The target is a WXG100 family type VII secretion target, with this sequence: MATGLKGMNTEQGRKLATSCTSDAQQILTITKDLTRQLQETEWYGQDADTFRNSWTSQYTKALKQVATALEGASAHLKKEAAAQDQASGA

The minibinder started from this sequence: DIEGRDELARVIEELIEYARDIGDLRPYLEYIAENLEEAVEIVEEAIELFAKRRDEEIAEEMKGYFDYLSEALELLKEFIEEEEEEEEEE

The predicted pose of the binder on its target:
């Protein structure tokens, strides 16, 4: 029986880790798509430049940090699953 | 582009279930919450800017990203509030 996990087994933990990595990649892809849409929009002038700079420096950074945290959670879940397998196999 | 992919809210909900048993996941979730809150604020500004410019296609796209991010953020805020209440009872 899996101890310390509320009814989740190591297979479920590894699947969640894979989902975290997949979402991290999707967030980065969405960020690139949005940035491209903003650049392709016929919107020019000082207000547009200011927003695009804020978008690139703040929004992209924030979402990259979310993606990094999801990758960290993924690594942690895999580490916990491996520890559970060792306890069960010993 | 945001349709049909793994929703961030679904992944976050599963991570929260793990975090209730695995304390080491909470720092990742708190970091995600901080950065999602910043990103949601920036997307909210984008929606207002493009609505004022009558660029409804882009404003609608930004609303989709707002929903995608804010659903996950709401779950995280509820989880963090629950954890704060439990810590105060100790």
């Amino acid at each position: 029986m899996a101890t310390g996990l509320k009814g989740m087994n190591t297979e479920q933990g590894r699947k969640l880790a894979t989902s975290c990595t997949s979402d991290a990649q999707q967030i980065l892809t969405i960020t690139k798509d949005l940035t491209r849409q903003l650049q392709e929009t016929e919107w020019y002038g000082q207000d547009a430049d200011t927003f695009r700079n804020s978008w690139t420096s703040q929004y992209t950074k924030a979402l990259k940090q979310v993606a990094t945290a999801l990758e960290g959670a993924s690594a942690h879940l895999k580490k916990e699953a491996a520890a559970q397998d060792q306890a069960s196999g010993a | 582009d945001i349709e049909g992919r793994d929703e961030l809210a679904r992944v976050i909900e599963e991570l929260i279930e793990y975090a209730r048993d695995i304390g080491d996941l909470r720092p990742y979730l708190e970091y995600i919450a901080e950065n999602l809150e910043e990103a949601v604020e920036i997307v909210e500004e984008a929606i207002e800017l493009f609505a004022k410019r009558r660029d409804e296609e882009i404003a609608e796209e930004m609303k989709g990203y707002f929903d995608y991010l804010s659903e996950a953020l709401e779950l995280l805020k509820e989880f963090i509030e629950e954890e704060e209440e439990e810590e105060e009872e100790e």

All the structures and outcomes that follow were predicted by a model, and none was measured in an experiment.

The first round made the substitution L15W in the binder's first helix, where the leucine lay against the target's L16 and C20. Computed binding went down sharply. The model could no longer place the binder with confidence, so there were no new contacts to read. Tryptophan's double ring was probably too bulky for a space that suited leucine.

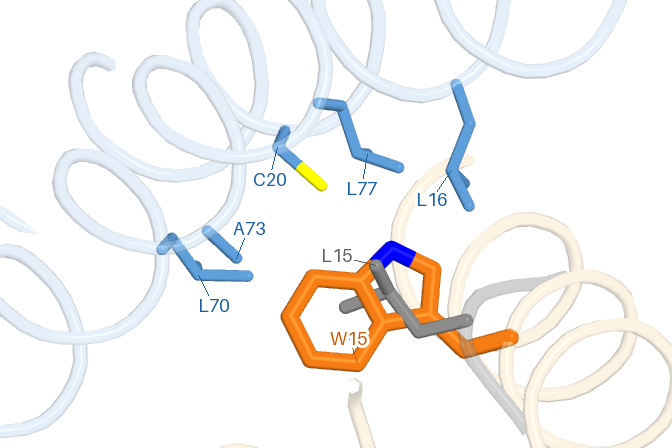
L15W near target L16, C20 and L77, with the old side chain in gray, the new one in orange and target residues in blue. These views use one predicted model apiece and draw its polar contacts as dashes; some don't hold up in repeat predictions, and the text doesn't count them.

Round two tried Y28V in the binder's second helix. The tyrosine had covered G72, A73 and H76 of the target. Predicted affinity fell. Valine reached only A69. Glycine and alanine leave a flat patch on a helix, and a ring can probably lie across it in a way that a short, branched side chain cannot.

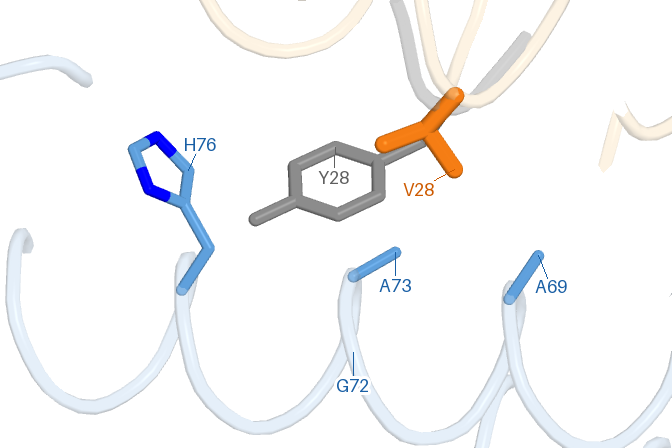
Y28V beside target A69, G72, A73 and H76.

Further along that helix, N35 rested on the target's A62 and Q65, and round three tested N35T. This was predicted to be severely damaging, and it left no reliable picture of the complex. Threonine is shorter than asparagine and branches next to the backbone, which may have made it an awkward fit where the helices meet.

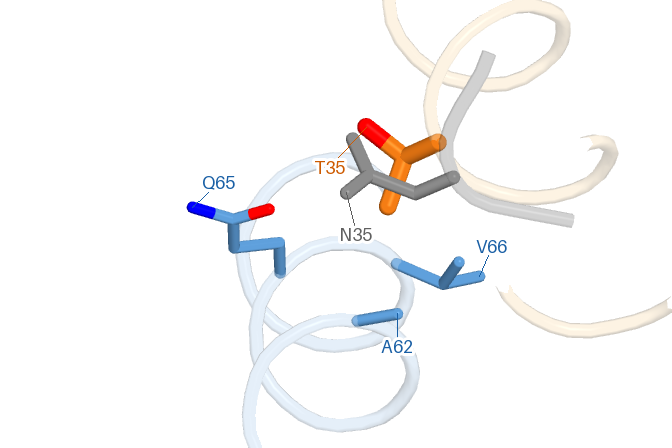
N35T with target A62, Q65 and V66.

Round four returned to the tyrosine over the target's G72, A73 and H76, with Y28W. Predicted affinity fell steeply, and the binder's placement became uncertain. Since valine had also lost ground, the position seemed to need a particular size and shape, and being aromatic was not enough.

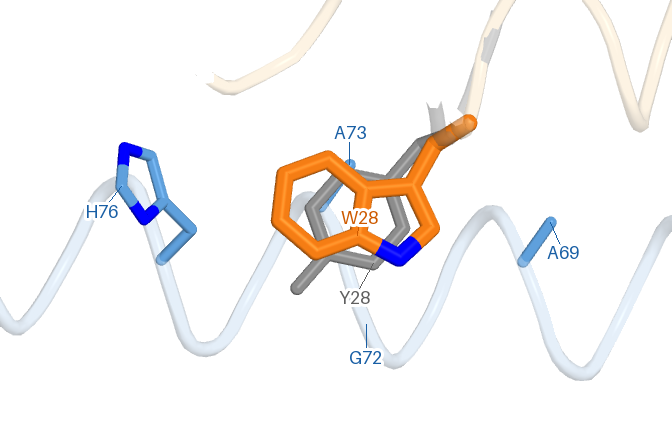
Y28W, laid onto the earlier design's pose, near target A69, G72, A73 and H76.

In round five, N35S replaced the asparagine that sat against the target's A62 and Q65. Computed binding went down. Serine formed a hydrogen bond to Q65 but no longer packed against either residue, and the binder's I2 lost touch with target I30. Both replacements here were shorter than asparagine, suggesting that its reach mattered and that a hydrogen bond alone could not make up for it.

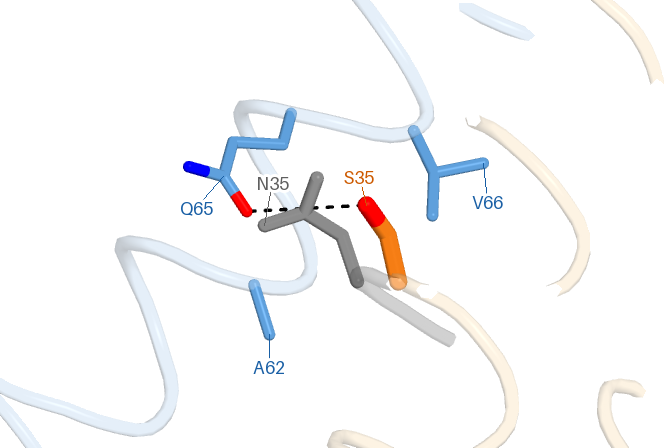
N35S facing target A62, Q65 and V66.

Round six brought I22D to the loop between the binder's first two helices, where isoleucine only grazed the target's E80. Predicted affinity rose substantially, and this became the working design. The aspartate lay against target H76 and formed a hydrogen bond with it. Trading an underused hydrophobic group for a polar partner to the histidine apparently outweighed the cost of putting a negative charge near E80.

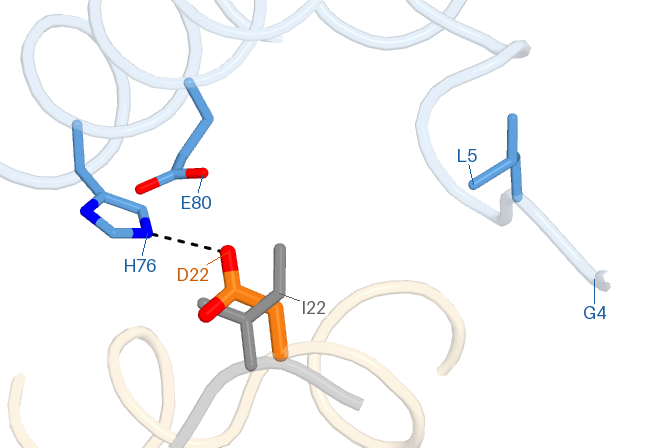
I22D with target H76 and E80.

With D22 in place, round seven tried I32L in the second helix, where isoleucine contacted the target's A69 and L70. Computed binding dropped a long way. Leucine kept those contacts and added V66, but its neighbors shifted: binder Y28 traded A69 for H76, Y31 picked up A69, and N35 lost A62. The two side chains are the same size, so the different branching may have disturbed how the helix sat.

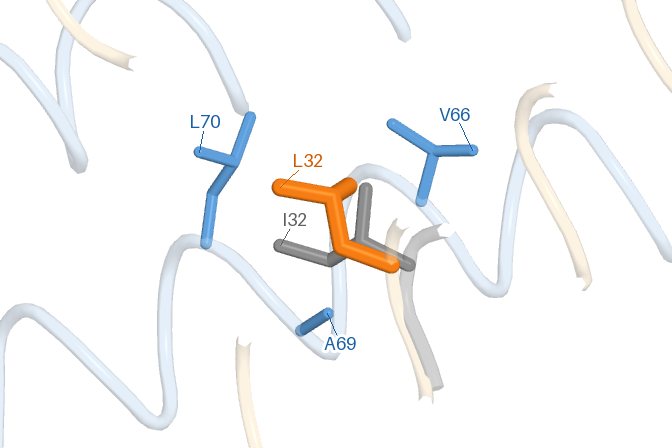
I32L against target V66, A69 and L70.

Round eight made L25H near the start of the same helix, at a leucine touching the target's A73 and H76. The prediction was that this would be very damaging. Histidine contacted H76 and L77 instead, and, among other shifts, the binder's D22 lost its hydrogen bond and packing with H76. A polar ring probably suited this nonpolar spot poorly and unsettled the neighboring loop.

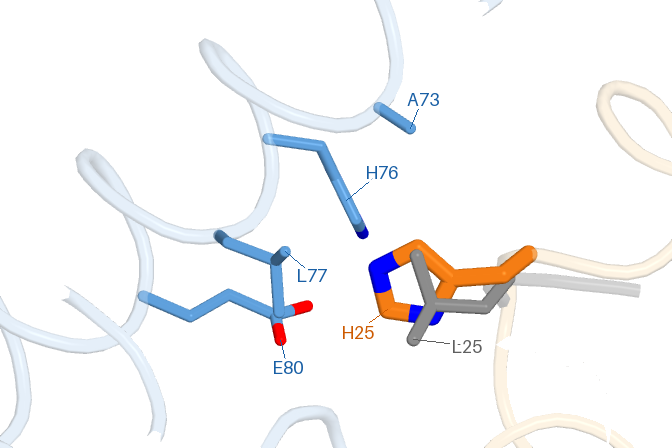
L25H among target A73, H76, L77 and E80.

In round nine, V43L changed a second-helix valine that leaned on the target's Y59. Computed binding went up, and L43 joined D22 in the working design. Leucine reached target W55 as well as Y59. Binder M62 also gained contact with W55, and N35 made a hydrogen bond to Q65. The extra carbon likely filled spare room beside the aromatic rings.

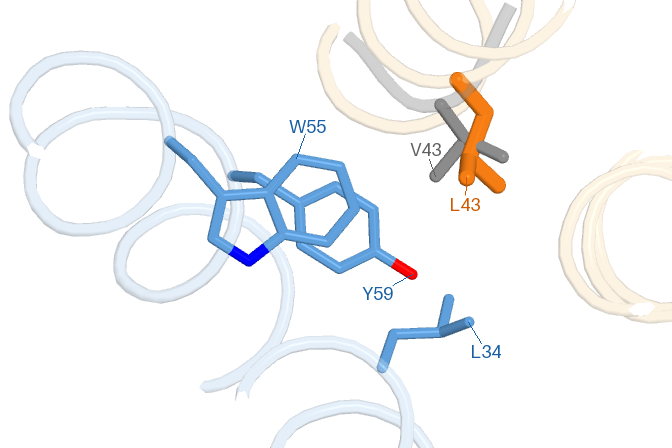
V43L beside target L34, W55 and Y59.

Round ten reversed a charge with E7K, in the loop before the first helix, where glutamate just brushed the target's D23. The substitution was predicted to be tolerated, with no real gain, and was not kept. Lysine was equally distant from D23, although the backbone of binder L8 gained a hydrogen bond to that residue. The side chain was probably too exposed to solvent for its charge to matter.

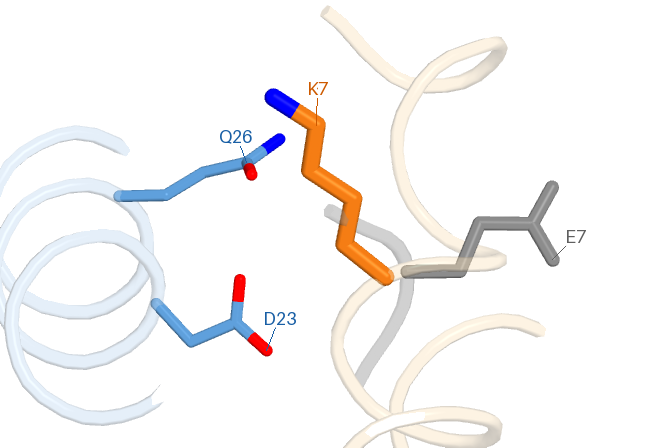
E7K near target D23 and Q26.

Round eleven moved to the third helix with Y65R. The tyrosine lay on the target's I30 and L34 and formed a hydrogen bond with D33. Predicted affinity rose, so R65 was carried forward. Arginine kept the contacts with I30 and L34, presumably through the hydrocarbon part of its side chain, but made no hydrogen bond to D33. Binder L8 lost its packing with D23, and a close approach between binder E61 and target D33, both negative, disappeared. Relief of that repulsion may have helped, as might a positive charge in an acidic neighborhood.

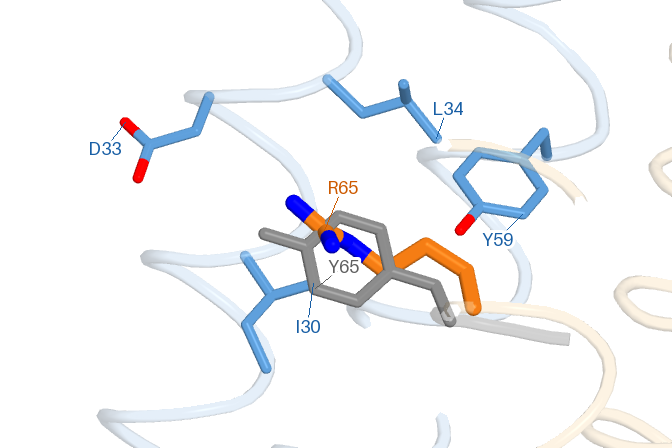
Y65R with target I30, D33 and L34.

Round twelve tested I32L on this newer working design, in which the isoleucine touched the target's V66, A69 and L70. Computed binding went down again, though less steeply. Leucine touched the same residues, but binder Y28 once more lost A69, and L8 slipped from I27 to D23. Seeing a loss in two backgrounds strengthened the inference that isoleucine's shape mattered here.

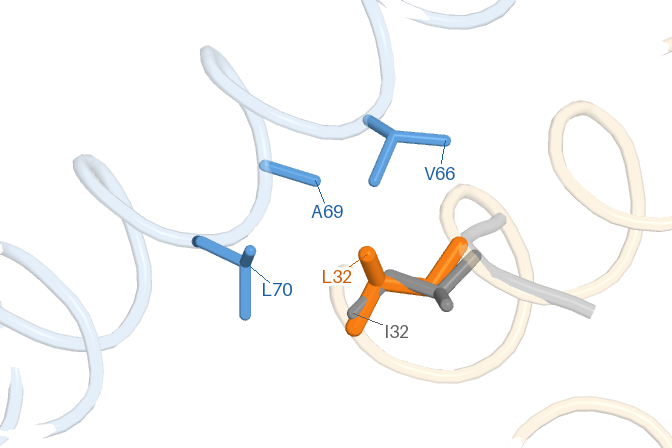
I32L in the newer background, with target V66, A69 and L70.

At the far end of the second helix, R53 lay against W43 in a target loop, and round thirteen tried R53V. This was predicted to be damaging. Valine still touched W43, but binder I32 lost V66, I42 lost W55 and I58 lost L38. Arginine's flat, charged tip can stack on a tryptophan ring, and valine may have held this end less well without it.

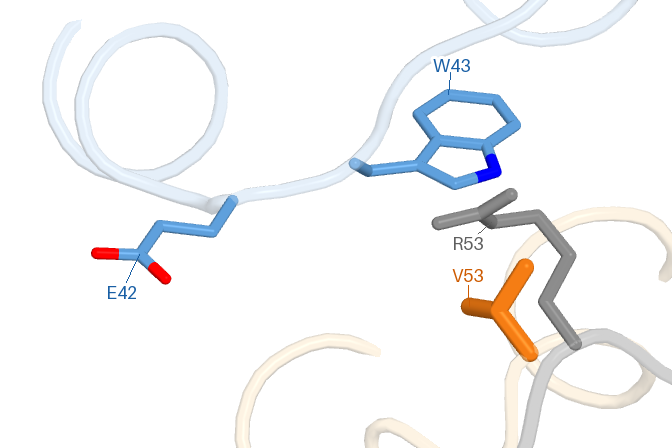
R53V next to target E42 and W43.

Round fourteen made D21N at the end of the first helix, where aspartate had only a glancing contact with the target's K6. Predicted affinity held steady, and the working design kept D21. Asparagine skimmed K6 and G7, while binder I32 lost contact with V66. The negative charge at this edge apparently contributed little.

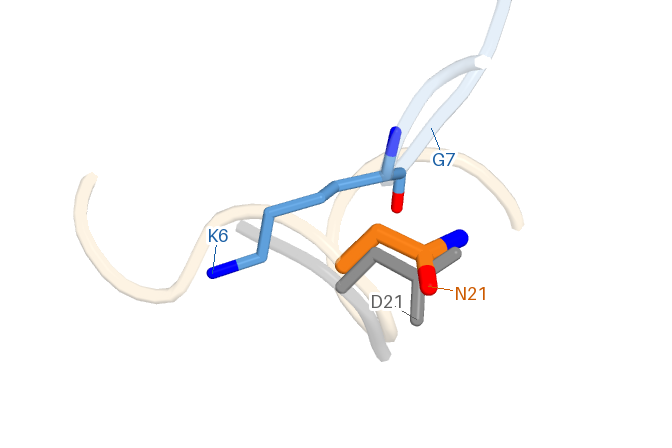
D21N near target K6 and G7.

Round fifteen revisited the arginine on the target's W43, this time with R53K. Computed binding fell. Lysine kept both the positive charge and the W43 contact, yet binder I58 came away from Q37 and L38. Taken with the valine result, this suggested that arginine's guanidinium group supplied something that neither charge nor simple contact could replace.

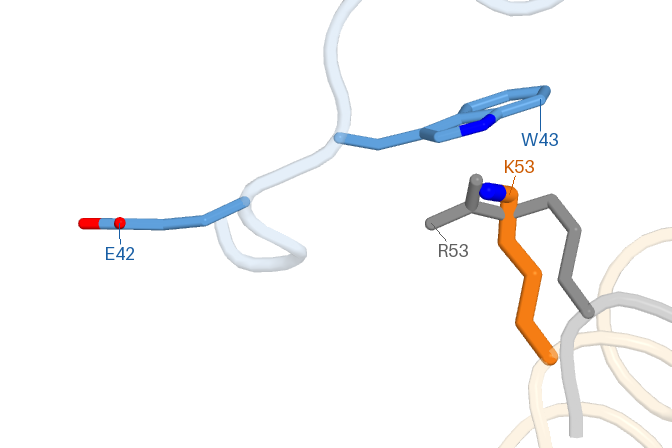
R53K next to target E42 and W43.

In round sixteen, R5Y altered a residue in the binder's opening loop that hardly touched the target's Q26. Computed binding was essentially unchanged, and the substitution was not adopted. Tyrosine settled against target I30, but a new contact from a presumably flexible loop seemed to be worth little.

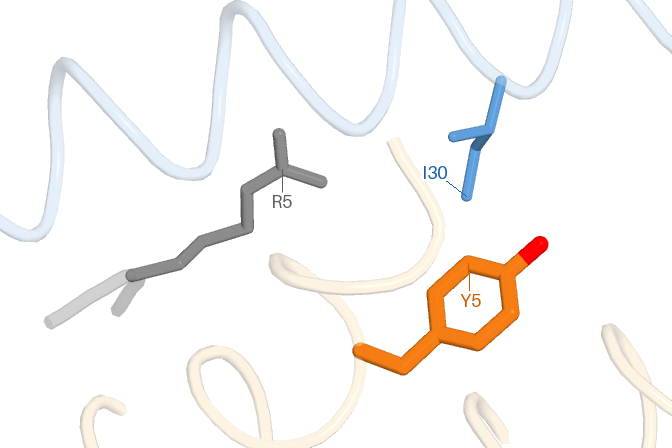
R5Y with target I30, the old binder laid onto the new pose.

The best design overall carried I22D, V43L and Y65R. It had a confidently modelled interface and far higher predicted affinity than the starting design. Its sequence was: DIEGRDELARVIEELIEYARDDGDLRPYLEYIAENLEEAVEILEEAIELFAKRRDEEIAEEMKGRFDYLSEALELLKEFIEEEEEEEEEE

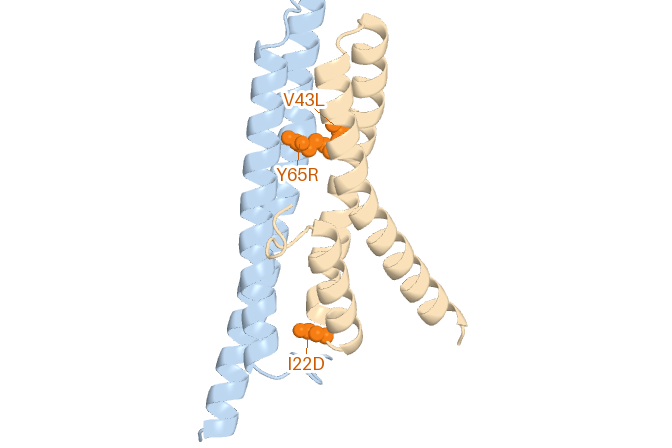
The whole final complex, with the target in pale blue, the binder in pale orange and the side chains that differ from the start as orange spheres.

The predictions favored a binder whose long second helix fitted closely along the target's helices. Along it, they preferred leucine at binder position 25 against A73 and H76, tyrosine at 28 over the flat patch around G72, isoleucine at 32 against V66, A69 and L70, and asparagine at 35 beside A62 and Q65. Leucine at 43 filled in next to W55 and Y59, and arginine at 53 met W43. On the flanks, the model favored leucine at 15 against L16 and C20, aspartate at 22 as a hydrogen-bond partner for H76, and arginine at 65 across I30 and L34.

The changes to avoid, by these predictions, were tryptophan at 15 or 28, shorter side chains at 28 or 35, histidine at 25, valine or lysine at 53, and even the modest swap to leucine at 32. The substitutions at peripheral positions 5, 7 and 21 made little difference. Computed binding gained most when a barely engaged loop residue found a specific polar partner while the close-fitting core was left intact.